Substitutions in a nanobody against a Pseudomonadota nucleotidyltransferase

The target was a nucleotidyltransferase from Pseudomonadota: MSRDWTFYLEDIVESSTRVLDYTRGMTLDTFRNNDLVVDAVLRNLEVIGEAAKRLPKEARIAMPDIEWAKAAAFRDVIAHHYFGLNIGIVWDVVENKIPDIARSANALLKKVKSKNS

The starting design was a 121-residue nanobody: QVQLVESGGRLVQTGGSLRLSCAASGDTFSIILMGWFRQAPGKEREFVAAIDWRDGYTYYADSVAGRFTISRDNAKNTVALQMNSLKPEDTAIYYCAAAARISPTRQEVYWGQGTQVTVSS

Folding the sequences together gives this model.
């Protein structure tokens, strides 16, 4: 039995893990000065945001600590960044949102996969 | 290098409508987003609306959502802002902006000269 939305959950887990890996040990100052990391983070935030839009209510309820409406709006954060407005908003997402998203999404993915095996 | 020229700003009455236009020229293939910002006297420049040049996805500030519509014409490299139900607080200089990717890791933002919109009460 397959669940179509598990692909979106897998995307969230993979992309959030990549964001954490890319930014490990960084500060806002080192982040803003590393164009490659900033671009890689923006791309993964876009993936997370698009996947979050596709999560069904069932999945969102299973992860009640995550503000999924804000995650679904990551594309707005990225657009503001492209206009040069505030890298600090991107860093706030990395520092204060992504760890919880990664933790909650990974836990749910493991639960869903164990029931499907 | 991208050059932007806005047009369409004028005086309108509260409740009125106005359409702004912005024409892009130069290295327009590098554009990833085009949009509009505005700046009222004594305030910071604020985001109004943008459109993703690749897929047409649109973005709106909460203060204008439902009243303003951004659209594009890729053949003419133009973006338009249809402003309906105008309020005095919409009074500002409106700037067209383009975010362009000049390399895989670098972006630049280009700005127009601005067009004045004044909404009388």
């Amino acid at each position: 039995m397959s669940r179509d939305w598990t692909f979106y959950l897998e995307d969230i887990v993979e992309s959030s893990t990549r964001v954490l890996d890319y930014t490990r040990g960084m500060t806002l100052d080192t982040f803003r000065n590393n164009d490659l990391v900033v671009d890689a983070v923006l791309r993964n935030l876009e993936v997370i945001g698009e996947a979050a839009k596709r999560l069904p209510k069932e999945a969102r309820i299973a992860m009640p600590d995550i503000e999924w409406a804000k995650a679904a709006a990551f594309r707005d954060v990225i657009a503001h960044h492209y206009f040069g407005l505030n890298i600090g908003i991107v860093w706030d997402v990395v520092e204060n949102k992504i760890p919880d998203i990664a933790r909650s999404a990974n836990a749910l993915l493991k639960k869903v996969k164990s029931k499907n095996s | 290098q991208v050059q932007l020229v806005e047009s369409g700003g004028r005086l309108v009455q509260t409740g009125g409508s106005l359409r702004l236009s912005c024409a892009a020229s130069g290295d327009t293939f590098s554009i990833i987003l085009m949009g509009w910002f505005r700046q009222a006297p004594g305030k910071e420049r604020e985001f109004v609306a943008a459109i993703d040049w690749r897929d047409g996805y649109t973005y709106y500030a909460d203060s204008v959502a439902g009243r303003f519509t951004i659209s594009r014409d890729n053949a003419k490299n133009t973006v338009a802002l249809q402003m309906n139900s105008l309020k005095p607080e919409d009074t500002a200089i409106y700037y067209c902006a383009a975010a362009a990717r000049i390399s895989p890791t670098r972006q630049e933002v280009y700005w127009g000269q601005g067009t004045q919109v004044t909404v009388s009460s």

All structures and binding effects here are model predictions, not experimental results. Numbering runs sequentially along each chain, not by an antibody scheme.

The nanobody sat on a mostly helical surface. Its Ile32 and Leu33 (CDR1), Phe37 (framework), and Ala97, Ala99, Gln107 and Val109 (CDR3) gathered around target Tyr82 and Phe83. In CDR2, Asp52 and Asp55 formed salt bridges with target Arg75, against which Tyr57 and Tyr59 also lay. Arg101 in CDR3 paired with target Asp39. Each step was compared with the parent, the best design up to then.

Step 1. Glycine 35 to glutamate (CDR1), tyrosine 57 to leucine (CDR2) and proline 104 to isoleucine (CDR3) together underperformed in silico. In the parent, Gly35 grazed target Phe83, Tyr57 lay against target Arg75, and Pro104 brushed target Asp39. The variant could not be placed reliably, and no single substitution could be blamed.

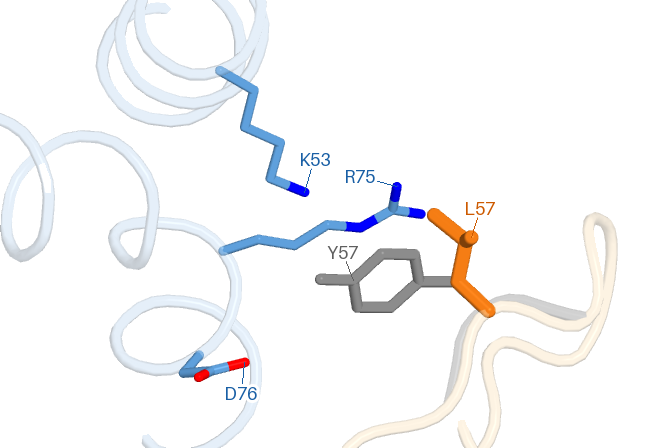
Tyrosine 57 to leucine, overlaid on the parent's pose near target Lys53, Arg75 and Asp76, with the old side chain gray, the new one orange and target residues blue. The close-ups each come from a single predicted structure, whose polar contacts are dashed; the description keeps to bonds found in a majority of the models.

Step 2. With alanine 97 to phenylalanine in CDR3, predicted affinity fell. The alanine's methyl group had rested on target Phe83, and the variant had no dependable pose. There was probably too little room for another ring.

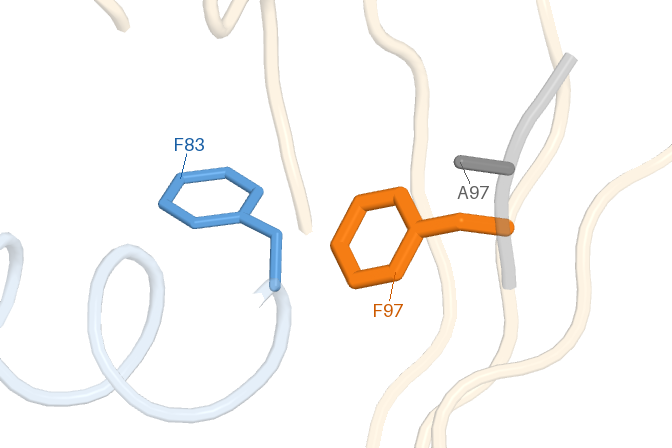
Alanine 97 to phenylalanine, beside target Phe83.

Step 3. Methionine 34 to phenylalanine (CDR1) and tyrosine 59 to glutamine (CDR2) outperformed the parent in silico by a wide margin. Position 34 only grazed target Phe83, before and after. Tyr59 had spread across target Arg75, Asp76 and Ala79, whereas Gln59 rested on Asp76 and hydrogen-bonded to its backbone. Binder Leu33 and Phe47 gained packing on target Ile78 and Leu85, respectively, while binder Ala50 left target Phe83. A slimmer, polar residue may have let the surfaces settle together, though neither substitution was tried alone. Both were carried forward.

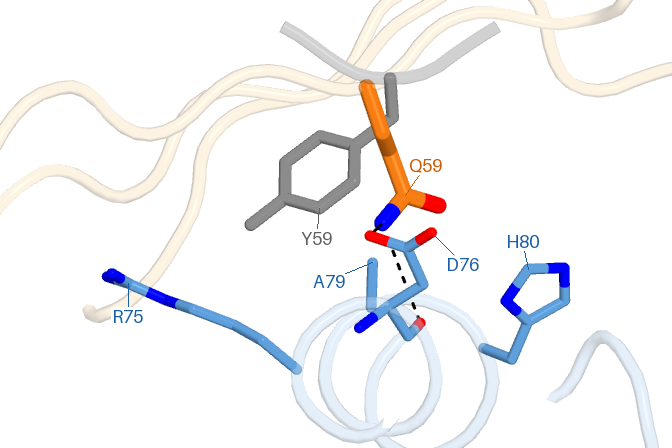
Tyrosine 59 to glutamine, with target Arg75, Asp76, Ala79 and His80.

Step 4. Tyrosine 57 to serine lowered predicted affinity sharply. This CDR2 tyrosine had covered target Arg75 and hydrogen-bonded to target Asp76, and no convincing pose emerged without it. Serine has a hydroxyl but presumably lacked the reach and flat surface needed, as the leucine of step 1 may have too.

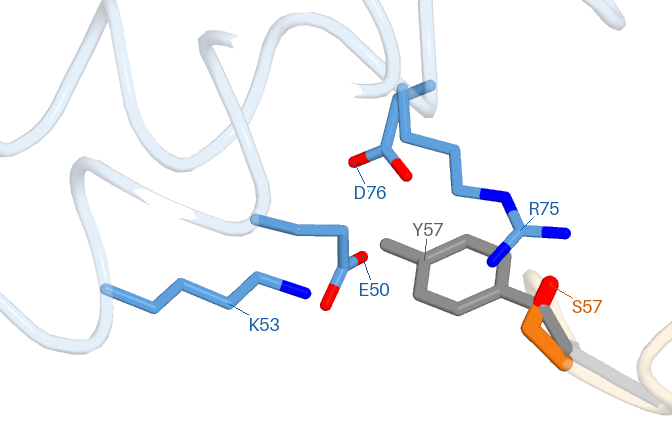
Tyrosine 57 to serine, overlaid on the parent's pose near target Glu50, Lys53, Arg75 and Asp76.

Step 5. Alanine 99 to tryptophan, in CDR3, underperformed badly in silico. The alanine had been tucked against target Tyr82 and Phe83, while the variant's placement was uncertain. An indole probably overfilled that space.

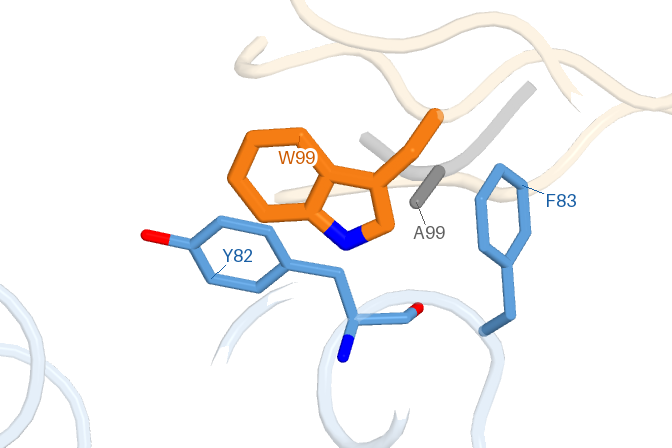
Alanine 99 to tryptophan, beside target Tyr82 and Phe83.

Step 6. Predicted affinity fell steeply with aspartate 55 to tyrosine in CDR2. The aspartate had formed a salt bridge with target Arg75, although it also lay near the like charge of target Glu46. No reliable pose remained, suggesting that the bridge was worth more than relief from that repulsion.

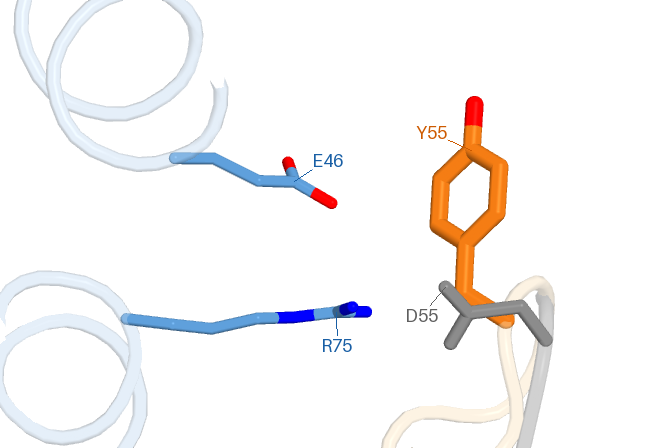
Aspartate 55 to tyrosine, overlaid on the parent's pose near target Glu46 and Arg75.

Step 7. Glutamine 107 to leucine, in CDR3, underperformed in silico. Both side chains lay against target Tyr82, so the local contact did not explain the result. Elsewhere, binder Leu33 lost target Ile78 and binder Arg101 approached the positive target Arg43, which may have outweighed a new hydrogen bond from the binder's Pro104 backbone to that arginine.

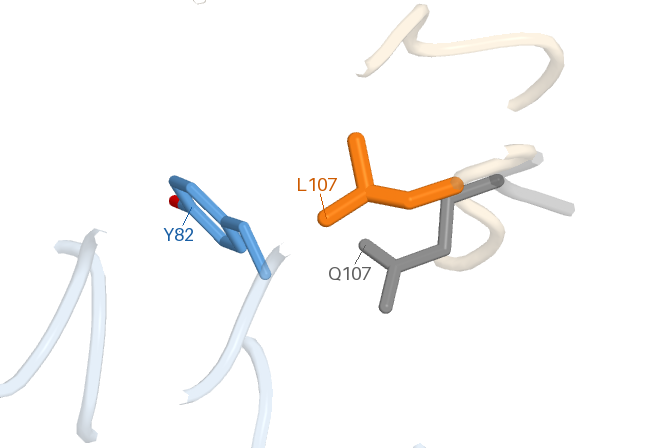
Glutamine 107 to leucine beside target Tyr82, with the parent overlaid on the new pose.

Step 8. Glutamine 59 to arginine brought a large fall in predicted affinity. The CDR2 glutamine had hydrogen-bonded to the backbone of target Asp76, and the variant found no settled pose. Arginine might seem to suit an aspartate, but it may have been too long here, or repelled by target Arg75.

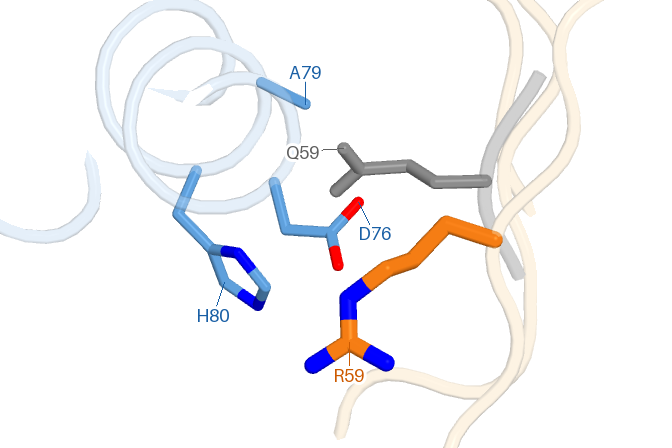
Glutamine 59 to arginine, with target Asp76, Ala79 and His80.

Step 9. Glycine 35 to aspartate, in CDR1, heavily underperformed the parent in silico. The glycine had just reached target Phe83, and the variant could not be positioned with confidence. As with the glutamate of step 1, burying a carboxylate beside that ring was probably costly.

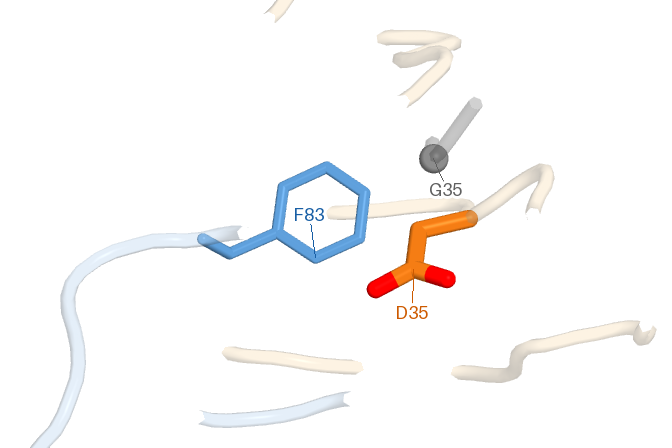
Glycine 35 to aspartate, beside target Phe83.

Step 10. With arginine 101 to tyrosine in CDR3, predicted affinity rose. The arginine's salt bridges to target Asp35 and Asp39 gave way to packing on target Tyr82. Binder Ser103 and Pro104 now engaged target Asp35, and binder Gln59 hydrogen-bonded to target His80. Like-charge encounters of binder Asp52 with target Glu46 and binder Arg54 with target Arg43 also disappeared. This resettling apparently more than repaid the lost bridges, and the variant became the parent.

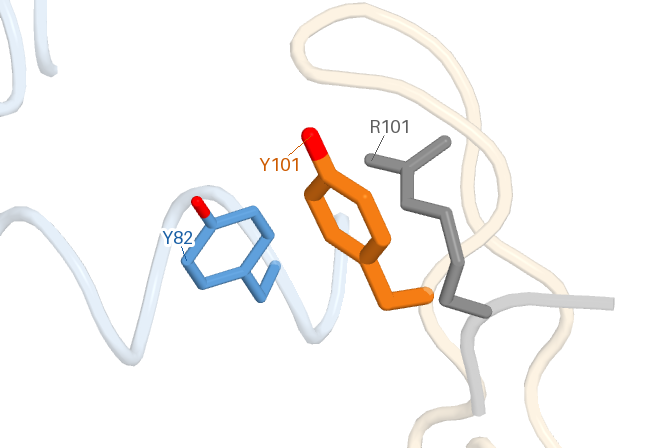
Arginine 101 to tyrosine beside target Tyr82, with the parent overlaid on the new pose.

Step 11. Isoleucine 32 to lysine (CDR1) with proline 104 to valine (CDR3) sent predicted affinity far down. Lys32 kept the packing on target Tyr82 and added a hydrogen bond to it. However, Pro104 had lain on target Asp35, Val38 and Asp39, with a backbone hydrogen bond to target His81, whereas Val104 merely brushed Asp39. Binder Ser103 and Thr105 lost hydrogen bonds to target Asp35. The rigid proline may have shaped the loop, but its effect was not isolated.

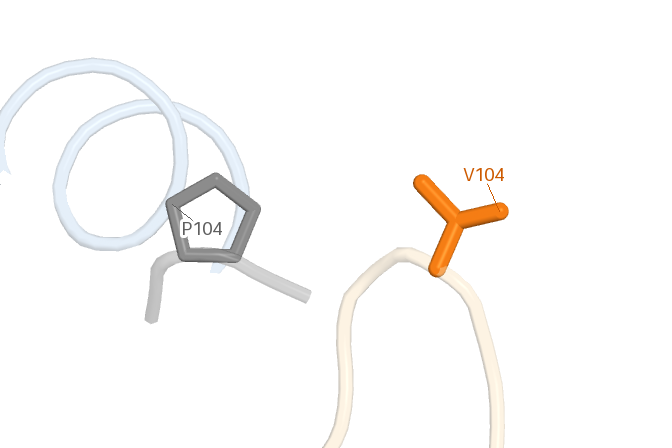
Proline 104 to valine, with the parent overlaid on the new pose and no target residue near enough to draw.

Step 12. Alanine 97 to isoleucine and serine 103 to threonine, both in CDR3, underperformed greatly in silico. Ile97 pressed on target Phe83, which the alanine now only grazed, but Thr103 lost the serine's hydrogen bond to target Asp35. Binder Ala99, Tyr101 and Pro104 also lost packing. Bulk at 97 may have displaced the loop, consistent with step 2, though the threonine could share the blame.

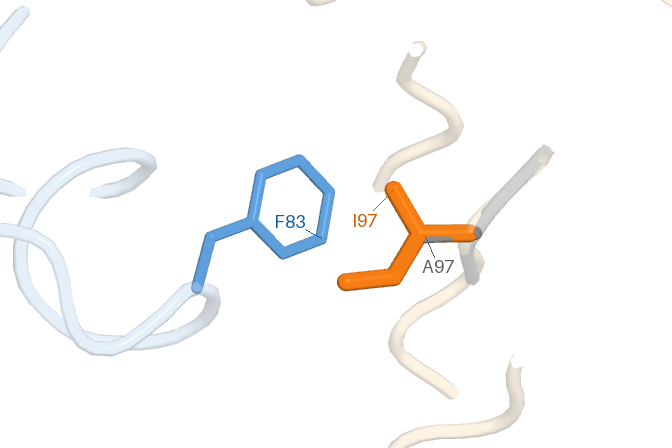
Alanine 97 to isoleucine beside target Phe83, with the parent overlaid on the new pose.

Step 13. Phenylalanine 34 to isoleucine (CDR1) with serine 103 to threonine (CDR3) lowered predicted affinity. Position 34 stayed in marginal contact with target Phe83. Thr103 again had no lasting contact, and binder Tyr101 and Pro104 again left target Tyr82 and Asp35, respectively. The repetition pointed toward the threonine without proving it responsible.

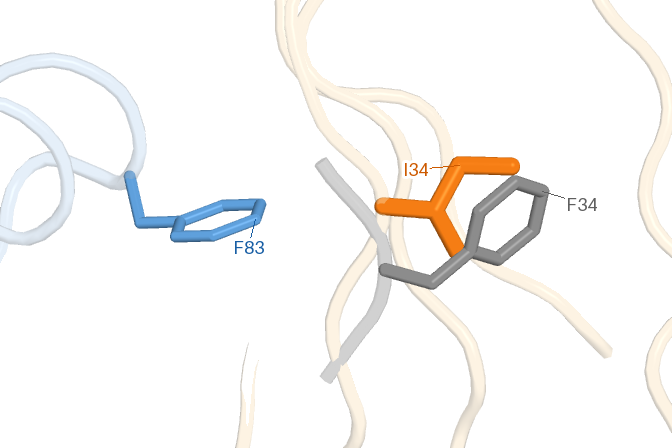
Phenylalanine 34 to isoleucine, beside target Phe83.

Step 14. Arginine 54 to lysine (CDR2), with threonine 105 to phenylalanine and glutamine 107 to threonine (CDR3), outperformed the parent in silico. Position 54 had no stable contact either way, and position 107 stayed on target Tyr82. Thr105 had touched target Arg32, Asp35 and Val38 and hydrogen-bonded to Asp35, whereas Phe105 lay across target Asp35, Leu36 and Asp39. Binder Tyr101 traded target Tyr82 for a hydrogen bond to target Asp39, and binder Arg106 formed a salt bridge with target Asp35 as Ser103 and Pro104 released it. This new grip plausibly helped, but credit could not be divided. All three substitutions were kept.

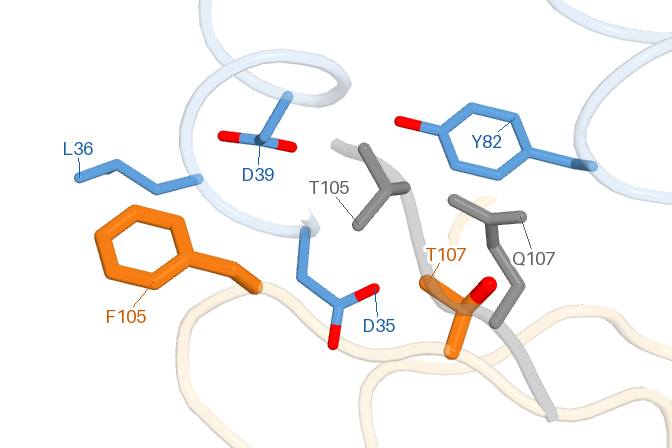
Threonine 105 to phenylalanine and glutamine 107 to threonine near target Asp35, Leu36, Asp39 and Tyr82, with the parent overlaid on the new pose.

Step 15. Predicted affinity fell a long way with threonine 107 to aspartate in CDR3. The threonine had rested on target Tyr82, and the variant lacked a trustworthy pose. A negative charge probably suited that ring less than any neutral residue tried here.

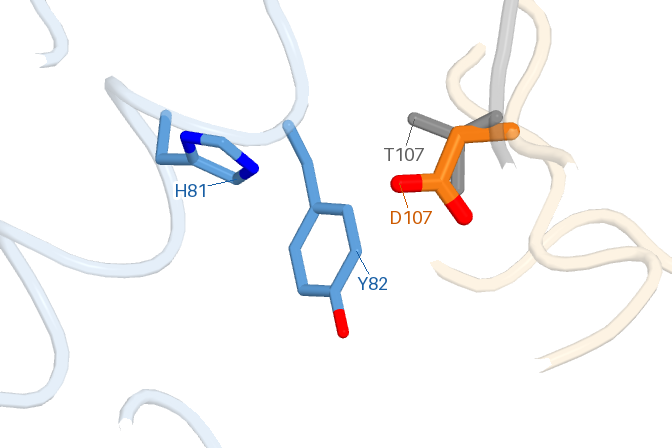
Threonine 107 to aspartate, with target His81 and Tyr82.

Step 16. Phenylalanine 105 to threonine and arginine 106 to lysine, both in CDR3, underperformed in silico. Thr105 still met target Asp35 and Leu36 but no longer reached Asp39, while Lys106 brushed Asp35 without the arginine's salt bridge. Either loss could have mattered.

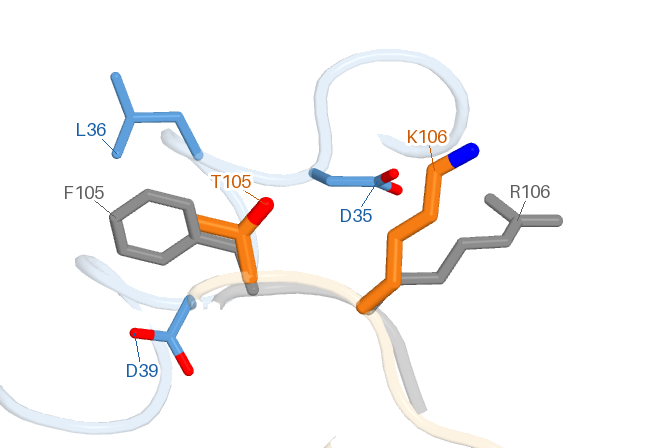
Phenylalanine 105 to threonine and arginine 106 to lysine, with target Asp35, Leu36 and Asp39.

The best design came from step 14 and carried Phe34, Lys54, Gln59, Tyr101, Phe105 and Thr107. It far outperformed the start in silico, although its predicted interface was only moderately confident.

Its sequence was: QVQLVESGGRLVQTGGSLRLSCAASGDTFSIILFGWFRQAPGKEREFVAAIDWKDGYTQYADSVAGRFTISRDNAKNTVALQMNSLKPEDTAIYYCAAAAYISPFRTEVYWGQGTQVTVSS

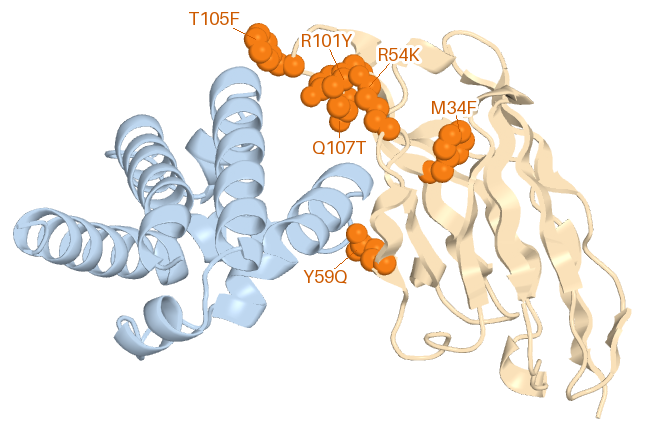
The final complex, with the target pale blue, the binder pale orange and side chains that differ from the start as orange spheres.

Around target Tyr82, Phe83 and Leu85, the predictions favored hydrophobic cover from binder Ile32, Leu33, Phe37, Phe47 and Val109, small residues at 35, 97 and 99, and a neutral, polar one at 107. At target Arg75, Asp76 and His80, they favored binder carboxylates at 52 and 55, tyrosine at 57 and glutamine at 59. Along the target helix bearing Asp35, Leu36, Asp39 and Arg43, they favored a hydrogen-bonding tyrosine at binder position 101 and, on evidence from combined substitutions, an aromatic ring at 105, arginine at 106 and the original Ser103 and Pro104. They weighed against bulk at 97 or 99, acidic residues at 35 or 107, arginine at 59, and giving up the binder's Asp55 or Tyr57.